# Tuning a minibinder against a MerR family regulator

The target is a MerR family transcriptional regulator from the Terrabacteria group.

Target sequence: MSYSISQVADKTGLSAFTLRYYEREGLLPLIKRNSSGRREFSDADLDFIDLITCLKDTGMSLTEIRHFVSLTLQGDSTLETRLNIFKQQQQAVRRQIEQANQHLAKLEYKVRFYTAACEAGTEAAVSGDCELPGQPIIIDNSLRINKAHTSN

Starting binder sequence: GGPSAEEMANQLIGRYAAVIEELRAAGTPKAEAKKILDQAKEDFAAEMAKHASRKDAEVGEVDGDDDNEPFNVAQDSMLSTMDAMAETFLTQ

A model of the two together, with the target as the first chain:
């Protein structure tokens, strides 16, 4: 139920220097020290490090995360502010997913385009509009350069 | 062979001072300057952490619980210095 800083580093993939930096910056304010002066991380501290990692990986700055931590220390009077922080982060992540989906659609079109061009032996036989990736690719079979081993 | 922990920390402090001088010369508004300085500190802390990994690759980890380890002392001193520099600049 308690972990050393090196055990937490192993579990989280963070360096001990990063964990010390997080503690110093006020992101991990509840870490206790044992009678030998060594840090004791709880399961709750590990859960919070996981949350910090999620927020950081989705684009929240450490300064913004520290603000969130300070709000938690103030108790229930800050619940609405904390909710709005996560609503805004949720919306930011939704926008990231939409943008990635748009990129994926364009790449899927390019895969179909060059699949057809490889089949035809030339890209001159293939046309389409990558700005409209849901539209079919048009193949002009009169421009096709047939390969000796092509079965179609 | 690379720079000691203290040398690396001093180099990063110097780079942080250069960021402050660029912000001063540009007349950057304080709210924007704070965001830039916060990000620079985070980036330089990450560089310091990578330097520690390279220095210790042959002998294992530095003891993160020993505040007297030279690397931990250098890290703490660097971050305190950067905090003081930023506070001085942002409150002028």
């Amino acid at each position: 139920m308690s972990y050393s800083i090196s055990q937490v580093a192993d579990k989280t993939g963070l360096s001990a220097f990063t964990l010390r930096y997080y503690e110093r910056e006020g992101l991990l304010p509840l870490i206790k020290r044992n009678s030998s002066g060594r840090r004791e991380f709880s399961d709750a501290d590990l859960d919070f490090i996981d949350l910090i990692t999620c927020l950081k990986d989705t684009g929240m700055s450490l300064t913004e995360i520290r603000h969130f931590v300070s709000l938690t220390l103030q108790g229930d009077s800050t619940l609405e502010t904390r909710l709005n922080i996560f609503k805004q982060q949720q919306q930011a992540v939704r926008r990231q997913i939409e943008q990635a989906n748009q990129h994926l659609a364009k790449l899927e079109y390019k895969v179909r385009f060059y699949t057809a061009a490889c089949e035809a032996g030339t890209e001159a036989a293939v046309s389409g509009d990558c700005e409209l990736p849901g539209q079919p690719i048009i193949i002009d079979n009169s421009l096709r350069i047939n390969k000796a081993h092509t079965s179609n | 062979g690379g720079p000691s922990a203290e040398e690396m920390a001093n180099q990063l402090i110097g780079r942080y001072a250069a960021v402050i001088e660029e912000l001063r010369a540009a007349g950057t508004p304080k709210a924007e300057a704070k965001k830039i300085l916060d990000q620079a500190k985070e980036d330089f802390a990450a560089e310091m952490a990578k330097h520690a990994s390279r220095k210790d690759a042959e002998v294992g980890e530095v003891d993160g619980d020993d505040d007297n380890e030279p690397f931990n002392v250098a890290q703490d001193s660097m971050l305190s210095t950067m905090d003081a520099m930023a506070e001085t600049f942002l409150t002028q």

Every structure and outcome here reflects how a prediction model sees the interface, and none comes from a lab measurement.

## Helix 3 and the target's Arg20

Problem: Will N72A let the binder engage the target more strongly?

Solution: No, it is predicted to engage less strongly. Asn72, on the binder's helix 3, rests against the target's Arg20. Alanine drops the amide and shortens the side chain, which may remove useful support. The model cannot place this variant with confidence, however, so its contacts are unknown. The starting design remains the incumbent.

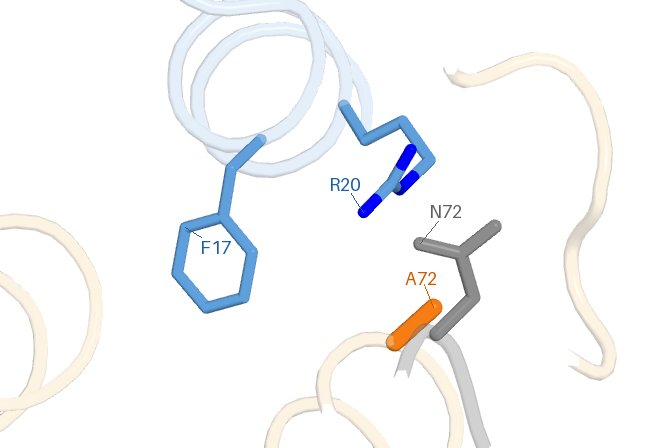
N72A near the target's Phe17 and Arg20, with the old side chain in gray, the new one in orange and target residues in blue. Dashes in these pictures mark polar contacts in a single prediction; only those that persist from model to model count as bonds in the text.

## Charges along helix 2

Problem: Does K41R reduce binding to the target?

Solution: No, it increases predicted binding. Lys41 on the binder's helix 2 forms a salt bridge with the target's Glu25. Arginine keeps that bridge, despite coming close to the target's positive Arg24 and Arg66. Its broad guanidinium group may suit the carboxylate better, but other contacts also shift.

The binder's Glu42 gains a hydrogen bond to the backbone of target Leu62, and binder Ala49 meets target Phe17 as binder Phe71 slips off it. In the binder's loop, Asp65 gains a backbone hydrogen bond to target Arg39, while Gly64 loses its bonds to target Arg20 and Arg39. The K41R design becomes the incumbent.

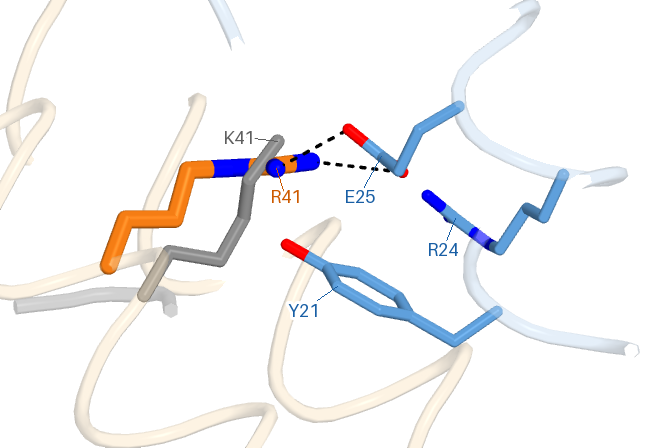
K41R with the target's Tyr21, Arg24 and Glu25.

Problem: Might the E42V variant be expected to bind the target more poorly?

Solution: Yes, poorer binding is expected. Glu42 on the binder's helix 2 pairs with the target's Lys56, and both leans on target Leu62 and hydrogen bonds to its backbone. Valine preserves only the packing. Losing the carboxylate's polar contacts is the likely cost, and the incumbent keeps Glu42.

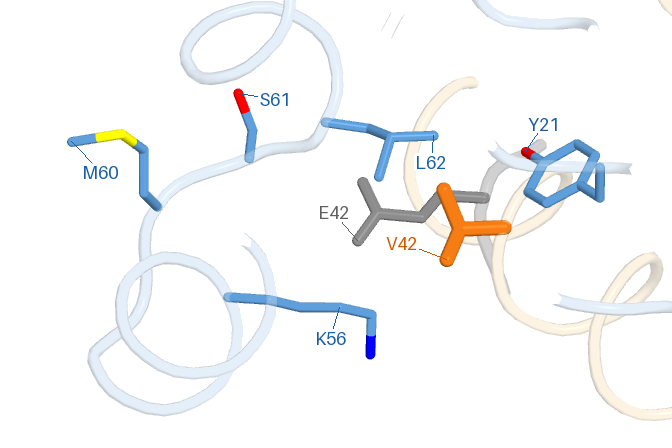
E42V among the target's Tyr21, Lys56, Met60, Ser61 and Leu62.

## The binder's loop

Problem: Should G64L be avoided?

Solution: Not necessarily; the prediction is neutral. Gly64 in the binder's loop only grazes the target, whereas leucine settles against the target's nonpolar Ala16 and Phe17. Elsewhere, the binder's Phe71 and Gln75 gain contacts, while its Glu42, Val62 and Asp76 lose some. Gains and losses may cancel, and the mutation is not carried forward.

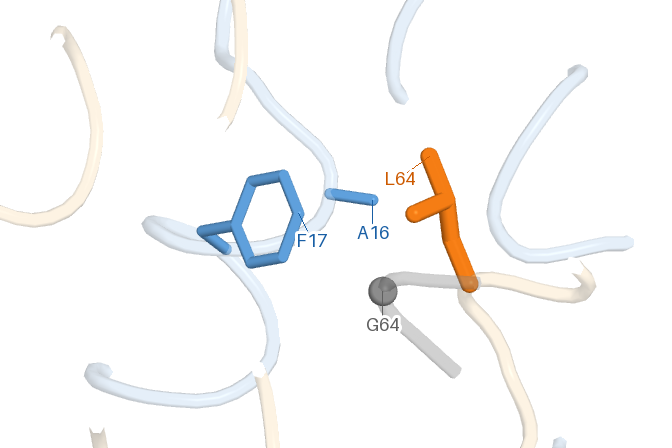
G64L beside the target's Ala16 and Phe17.

## Around the target's Leu62 and Thr63

Problem: E42D: keep or toss, binding-wise?

Solution: Either, since modelled binding is about the same. The shorter aspartate on helix 2 still touches the target's Leu62, but gives up the hydrogen bond to its backbone and the bridge to target Lys56. It hydrogen bonds to target Tyr21 instead. A carboxylate can apparently find another partner here, an option valine lacks. With no gain, the incumbent stands.

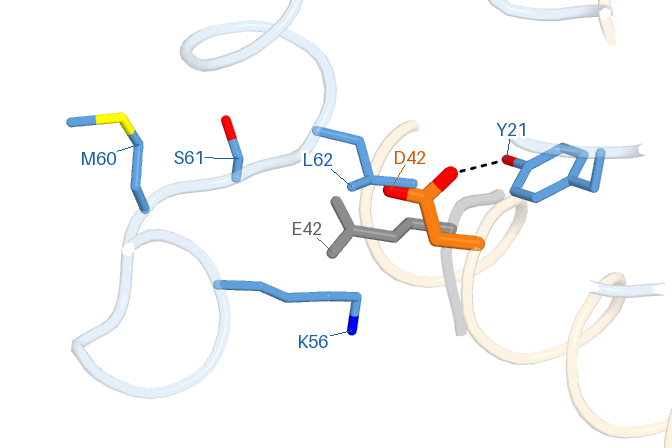
E42D with the target's Tyr21, Lys56, Met60, Ser61 and Leu62.

Problem: Will D38N give the binder a stronger hold on the target?

Solution: No, the predicted hold is about as strong. Asp38 on the binder's helix 2 hydrogen bonds to the target's Thr63. Asparagine, similar in size but uncharged, only brushes that threonine. The bond seems to contribute little, and the incumbent is unchanged.

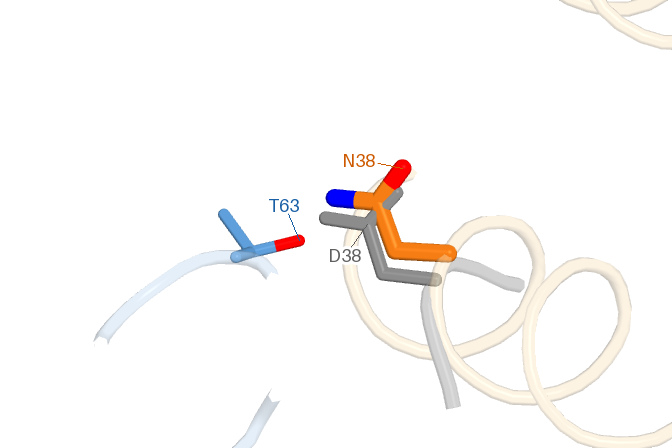
D38N next to the target's Thr63.

## The target's aromatic patch

Problem: Does L79F weaken binding?

Solution: Yes, it weakens computed binding. Leu79 on the binder's helix 3 lies against the target's Tyr21 and Arg24, and so does phenylalanine. The binder's Ala49 loses touch with target Phe17, while binder Phe71 reaches that ring and binder Gln75 hydrogen bonds to target Arg20. These contacts do not clearly explain the drop, though a bulky, rigid ring may fit less comfortably. Leu79 stays.

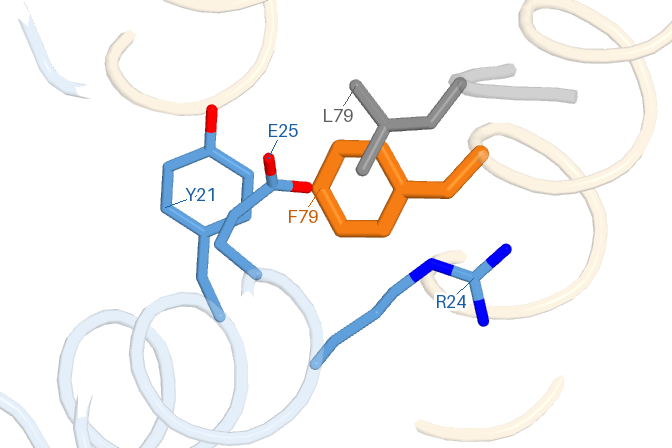
L79F with the target's Tyr21, Arg24 and Glu25.

Problem: Is the A45R design likely to bind more poorly?

Solution: No; predicted binding is similar. Ala45 on the binder's helix 2 sits against the target's Tyr21. Arginine keeps that contact and reaches far enough to hydrogen bond to target Thr18. Meanwhile, binder Glu42 switches its hydrogen bond from target Leu62 to Tyr21, and binder Ala49 leaves target Phe17. This looks like an even trade, and the incumbent keeps alanine.

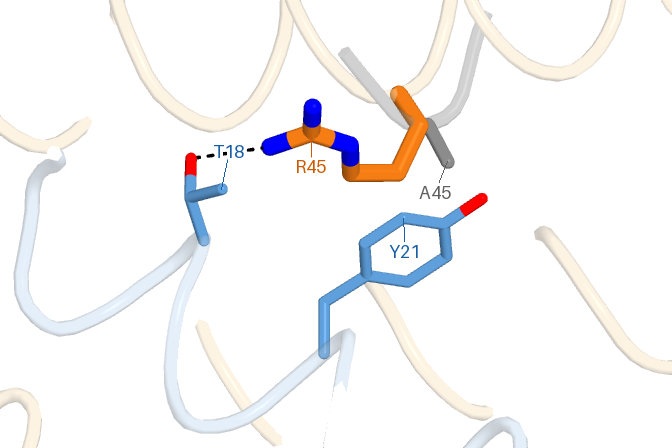
A45R beside the target's Thr18 and Tyr21.

Problem: Should A49I be avoided?

Solution: No, it boosts predicted binding. Ala49 on the binder's helix 2 contacts only the target's Phe17, while isoleucine spans both Phe17 and Tyr21. The larger hydrophobic side chain plausibly fills space beside these rings and shields them from water. The binder's Asp76 also gains a backbone hydrogen bond to target Arg24. This design, carrying K41R and A49I, becomes the incumbent.

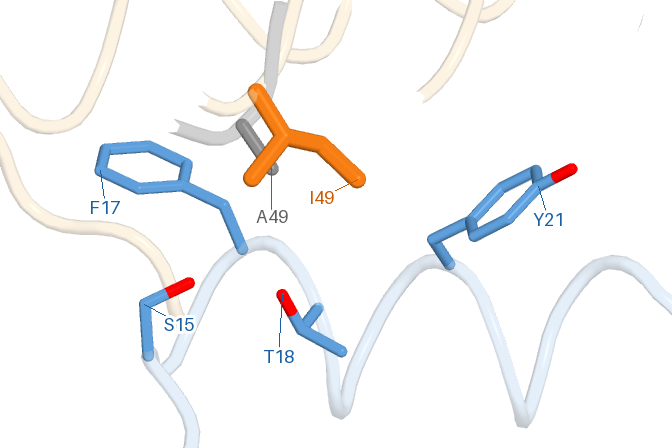
A49I among the target's Ser15, Phe17, Thr18 and Tyr21.

## The binder's outer positions

Problem: E6K: keep or toss, as far as binding goes?

Solution: Either. Computed binding is essentially unaffected. Position 6 lies on the binder's helix 1, where neither glutamate nor lysine makes a lasting contact with the target. That probably explains why even a charge reversal passes unnoticed. The mutation is left behind.

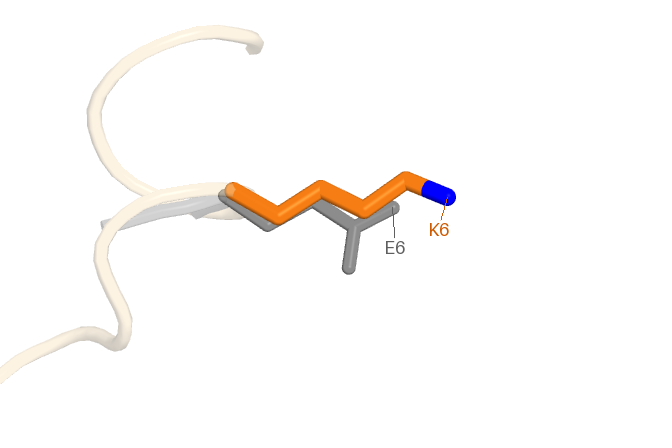
E6K, with no target residue close enough to be drawn.

Problem: Will R54A help the binder engage more strongly?

Solution: No, it is expected to engage about as strongly. Arg54 on the binder's helix 2 has no consistent partner on the target, and neither does alanine. The binder's Phe71 moves onto target Phe17, without evident benefit. The incumbent stands.

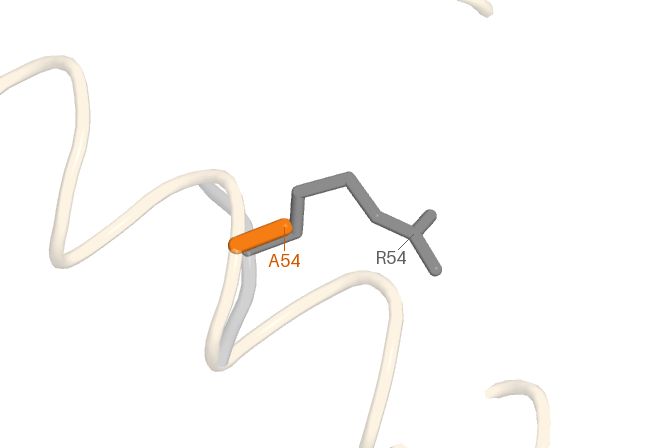
R54A, with no target residue within drawing range.

## Helix 3 beside the target's Phe17 and Arg24

Problem: Does F71I reduce binding to the target?

Solution: No, modelled binding holds. Phe71 on the binder's helix 3 only skims the target's Phe17 in the incumbent. Isoleucine makes no reliable contact, and the binder's Asp56 comes to rest on Phe17. The ring at position 71 appears dispensable, but replacing it brings no gain, so it stays.

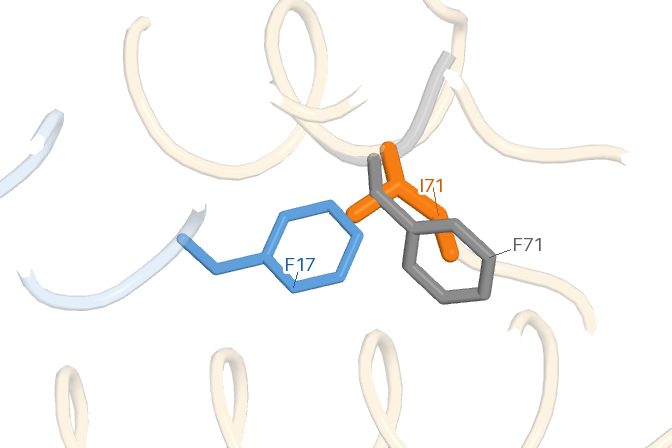
F71I near the target's Phe17.

Problem: Might S80E make for a poorer binder?

Solution: No; similar binding is expected. Ser80 on the binder's helix 3 hydrogen bonds to the target's Arg24, and glutamate turns that into a salt bridge. The added attraction may be offset by the cost of ordering a longer side chain and stripping away its water. The incumbent keeps serine.

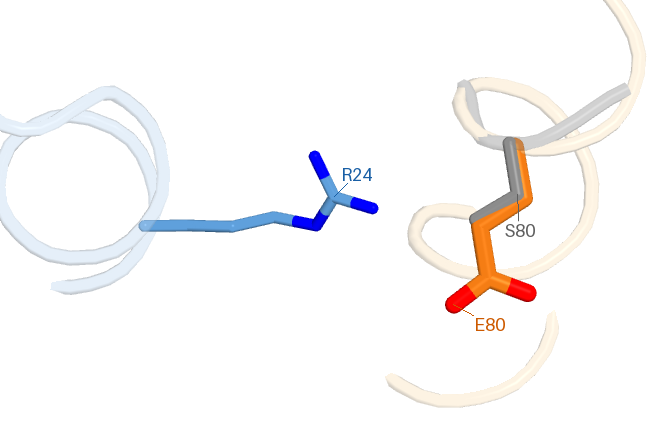
S80E beside the target's Arg24.

## Helix 2 facing the target's Lys56

Problem: Is E42K a mutation to avoid?

Solution: Yes, predicted binding drops sharply. The binder loses Glu42's salt bridge to the target's Lys56, along with its hydrogen bond and packing at target Leu62. Lysine makes only glancing contact with target Tyr21 and Lys56, and puts a positive charge near another. With aspartate tolerated, valine worse and lysine far worse, the site seems to want an acid. Glu42 stays.

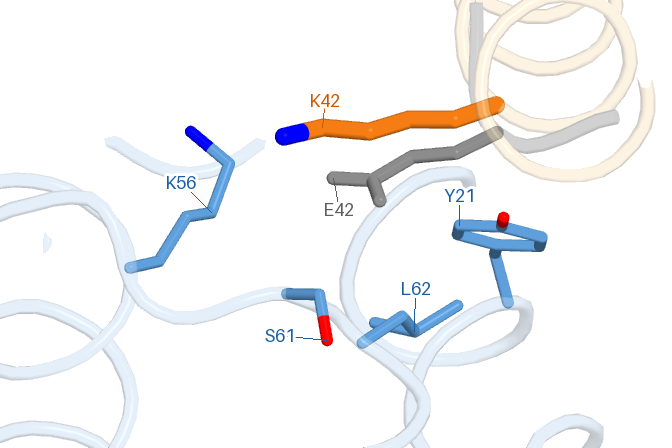
E42K with the target's Tyr21, Lys56, Ser61 and Leu62.

## Polar side chains on helices 2 and 3

Problem: Q75L: keep or toss?

Solution: Either, as predicted binding hardly moves. Gln75 on the binder's helix 3 scarcely reaches the target's Tyr21 in the incumbent. Leucine nestles against that ring, and binder Phe71 regains its contact with target Phe17. Leucine suits an aromatic neighbor, so the contacts leave the lack of gain unexplained. The mutation is not adopted.

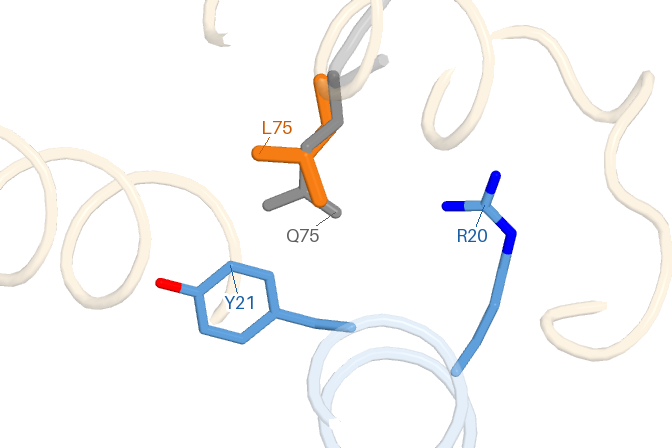
Q75L near the target's Arg20 and Tyr21.

Problem: Will D38N strengthen engagement now that the binder carries Ile49?

Solution: No, modelled binding is again about as strong. The hydrogen bond from the binder's Asp38 to the target's Thr63 once more fades to a faint touch. The same result in both backgrounds suggests that this helix 2 contact is optional. The incumbent is unchanged.

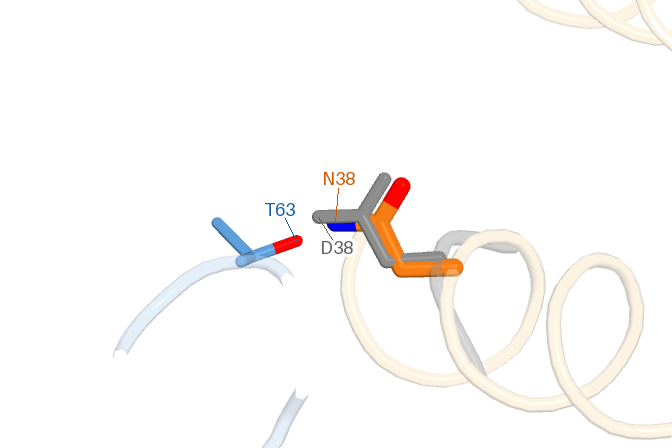
D38N alongside the target's Thr63.

Problem: Does N72E reduce binding?

Solution: Yes, it reduces predicted binding. Where Asn72 on the binder's helix 3 simply rests on the target's Arg20, glutamate forms a salt bridge with it. However, the binder's Asp67 and Asp76 both lose their own bridges to that arginine. Binder Gly64 gains a backbone hydrogen bond to it, and binder Asp56 and Phe71 replace Val62 against target Phe17.

The new acid may compete with established partners. Since alanine also fares worse, asparagine perhaps supports Arg20 without disturbing the charges around it. The incumbent keeps Asn72.

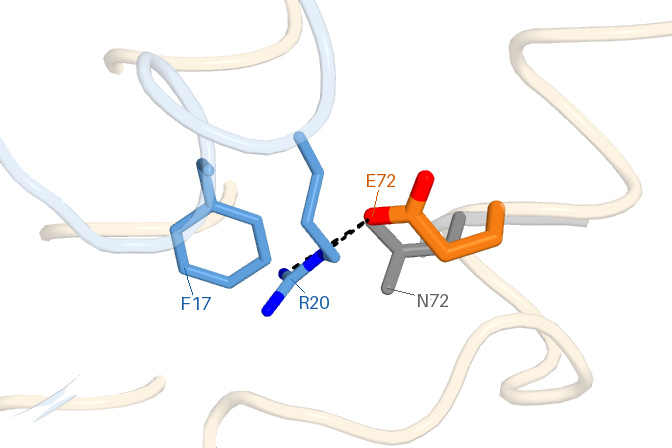
N72E with the target's Phe17 and Arg20.

## The whole interface

The best design overall carries K41R and A49I. It is predicted to bind far better than the start, and the model is confident in its interface.

Final binder sequence: GGPSAEEMANQLIGRYAAVIEELRAAGTPKAEAKKILDQAREDFAAEMIKHASRKDAEVGEVDGDDDNEPFNVAQDSMLSTMDAMAETFLTQ

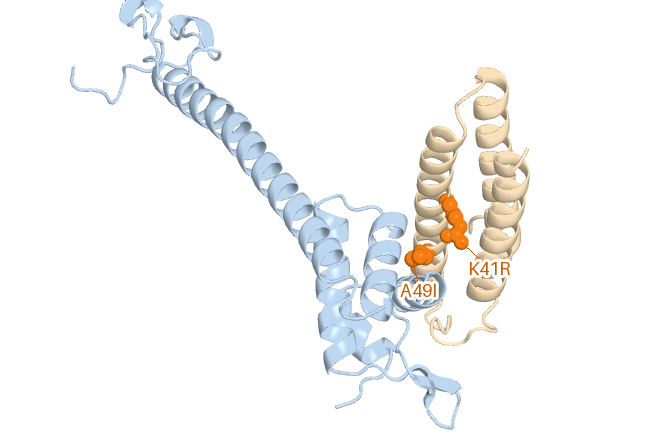
The final complex, with the target in pale blue, the binder in pale orange and the side chains changed by K41R and A49I as orange spheres.

The predictions favor a binder that covers the target's Phe17 and Tyr21 with nonpolar side chains. Isoleucine at binder position 49 reaches both rings, flanked by Ala45, Ala52, Val62 and Leu79. Extra hydrophobic bulk does not help everywhere: leucine at 64 or 75 is neutral, and phenylalanine at 79 is disfavored.

On the binder's helix 2, they favor arginine over lysine at 41, facing target Glu25, and an acid at 42, near target Lys56 and Leu62. The binder's Asp63, Asp65, Asp67 and Asp76 meet the target's cluster of Arg20, Arg24, Arg33, Arg38 and Arg39, although no design tests those aspartates directly. Among them, binder position 72 does best as neutral asparagine.

Binder positions 6, 38, 45, 54, 71 and 80 tolerate the mutations tried. Besides a ring at 79, the predictions argue against shrinking Asn72 or making it acidic, against removing the acid at 42, and above all against replacing that acid with a positive charge.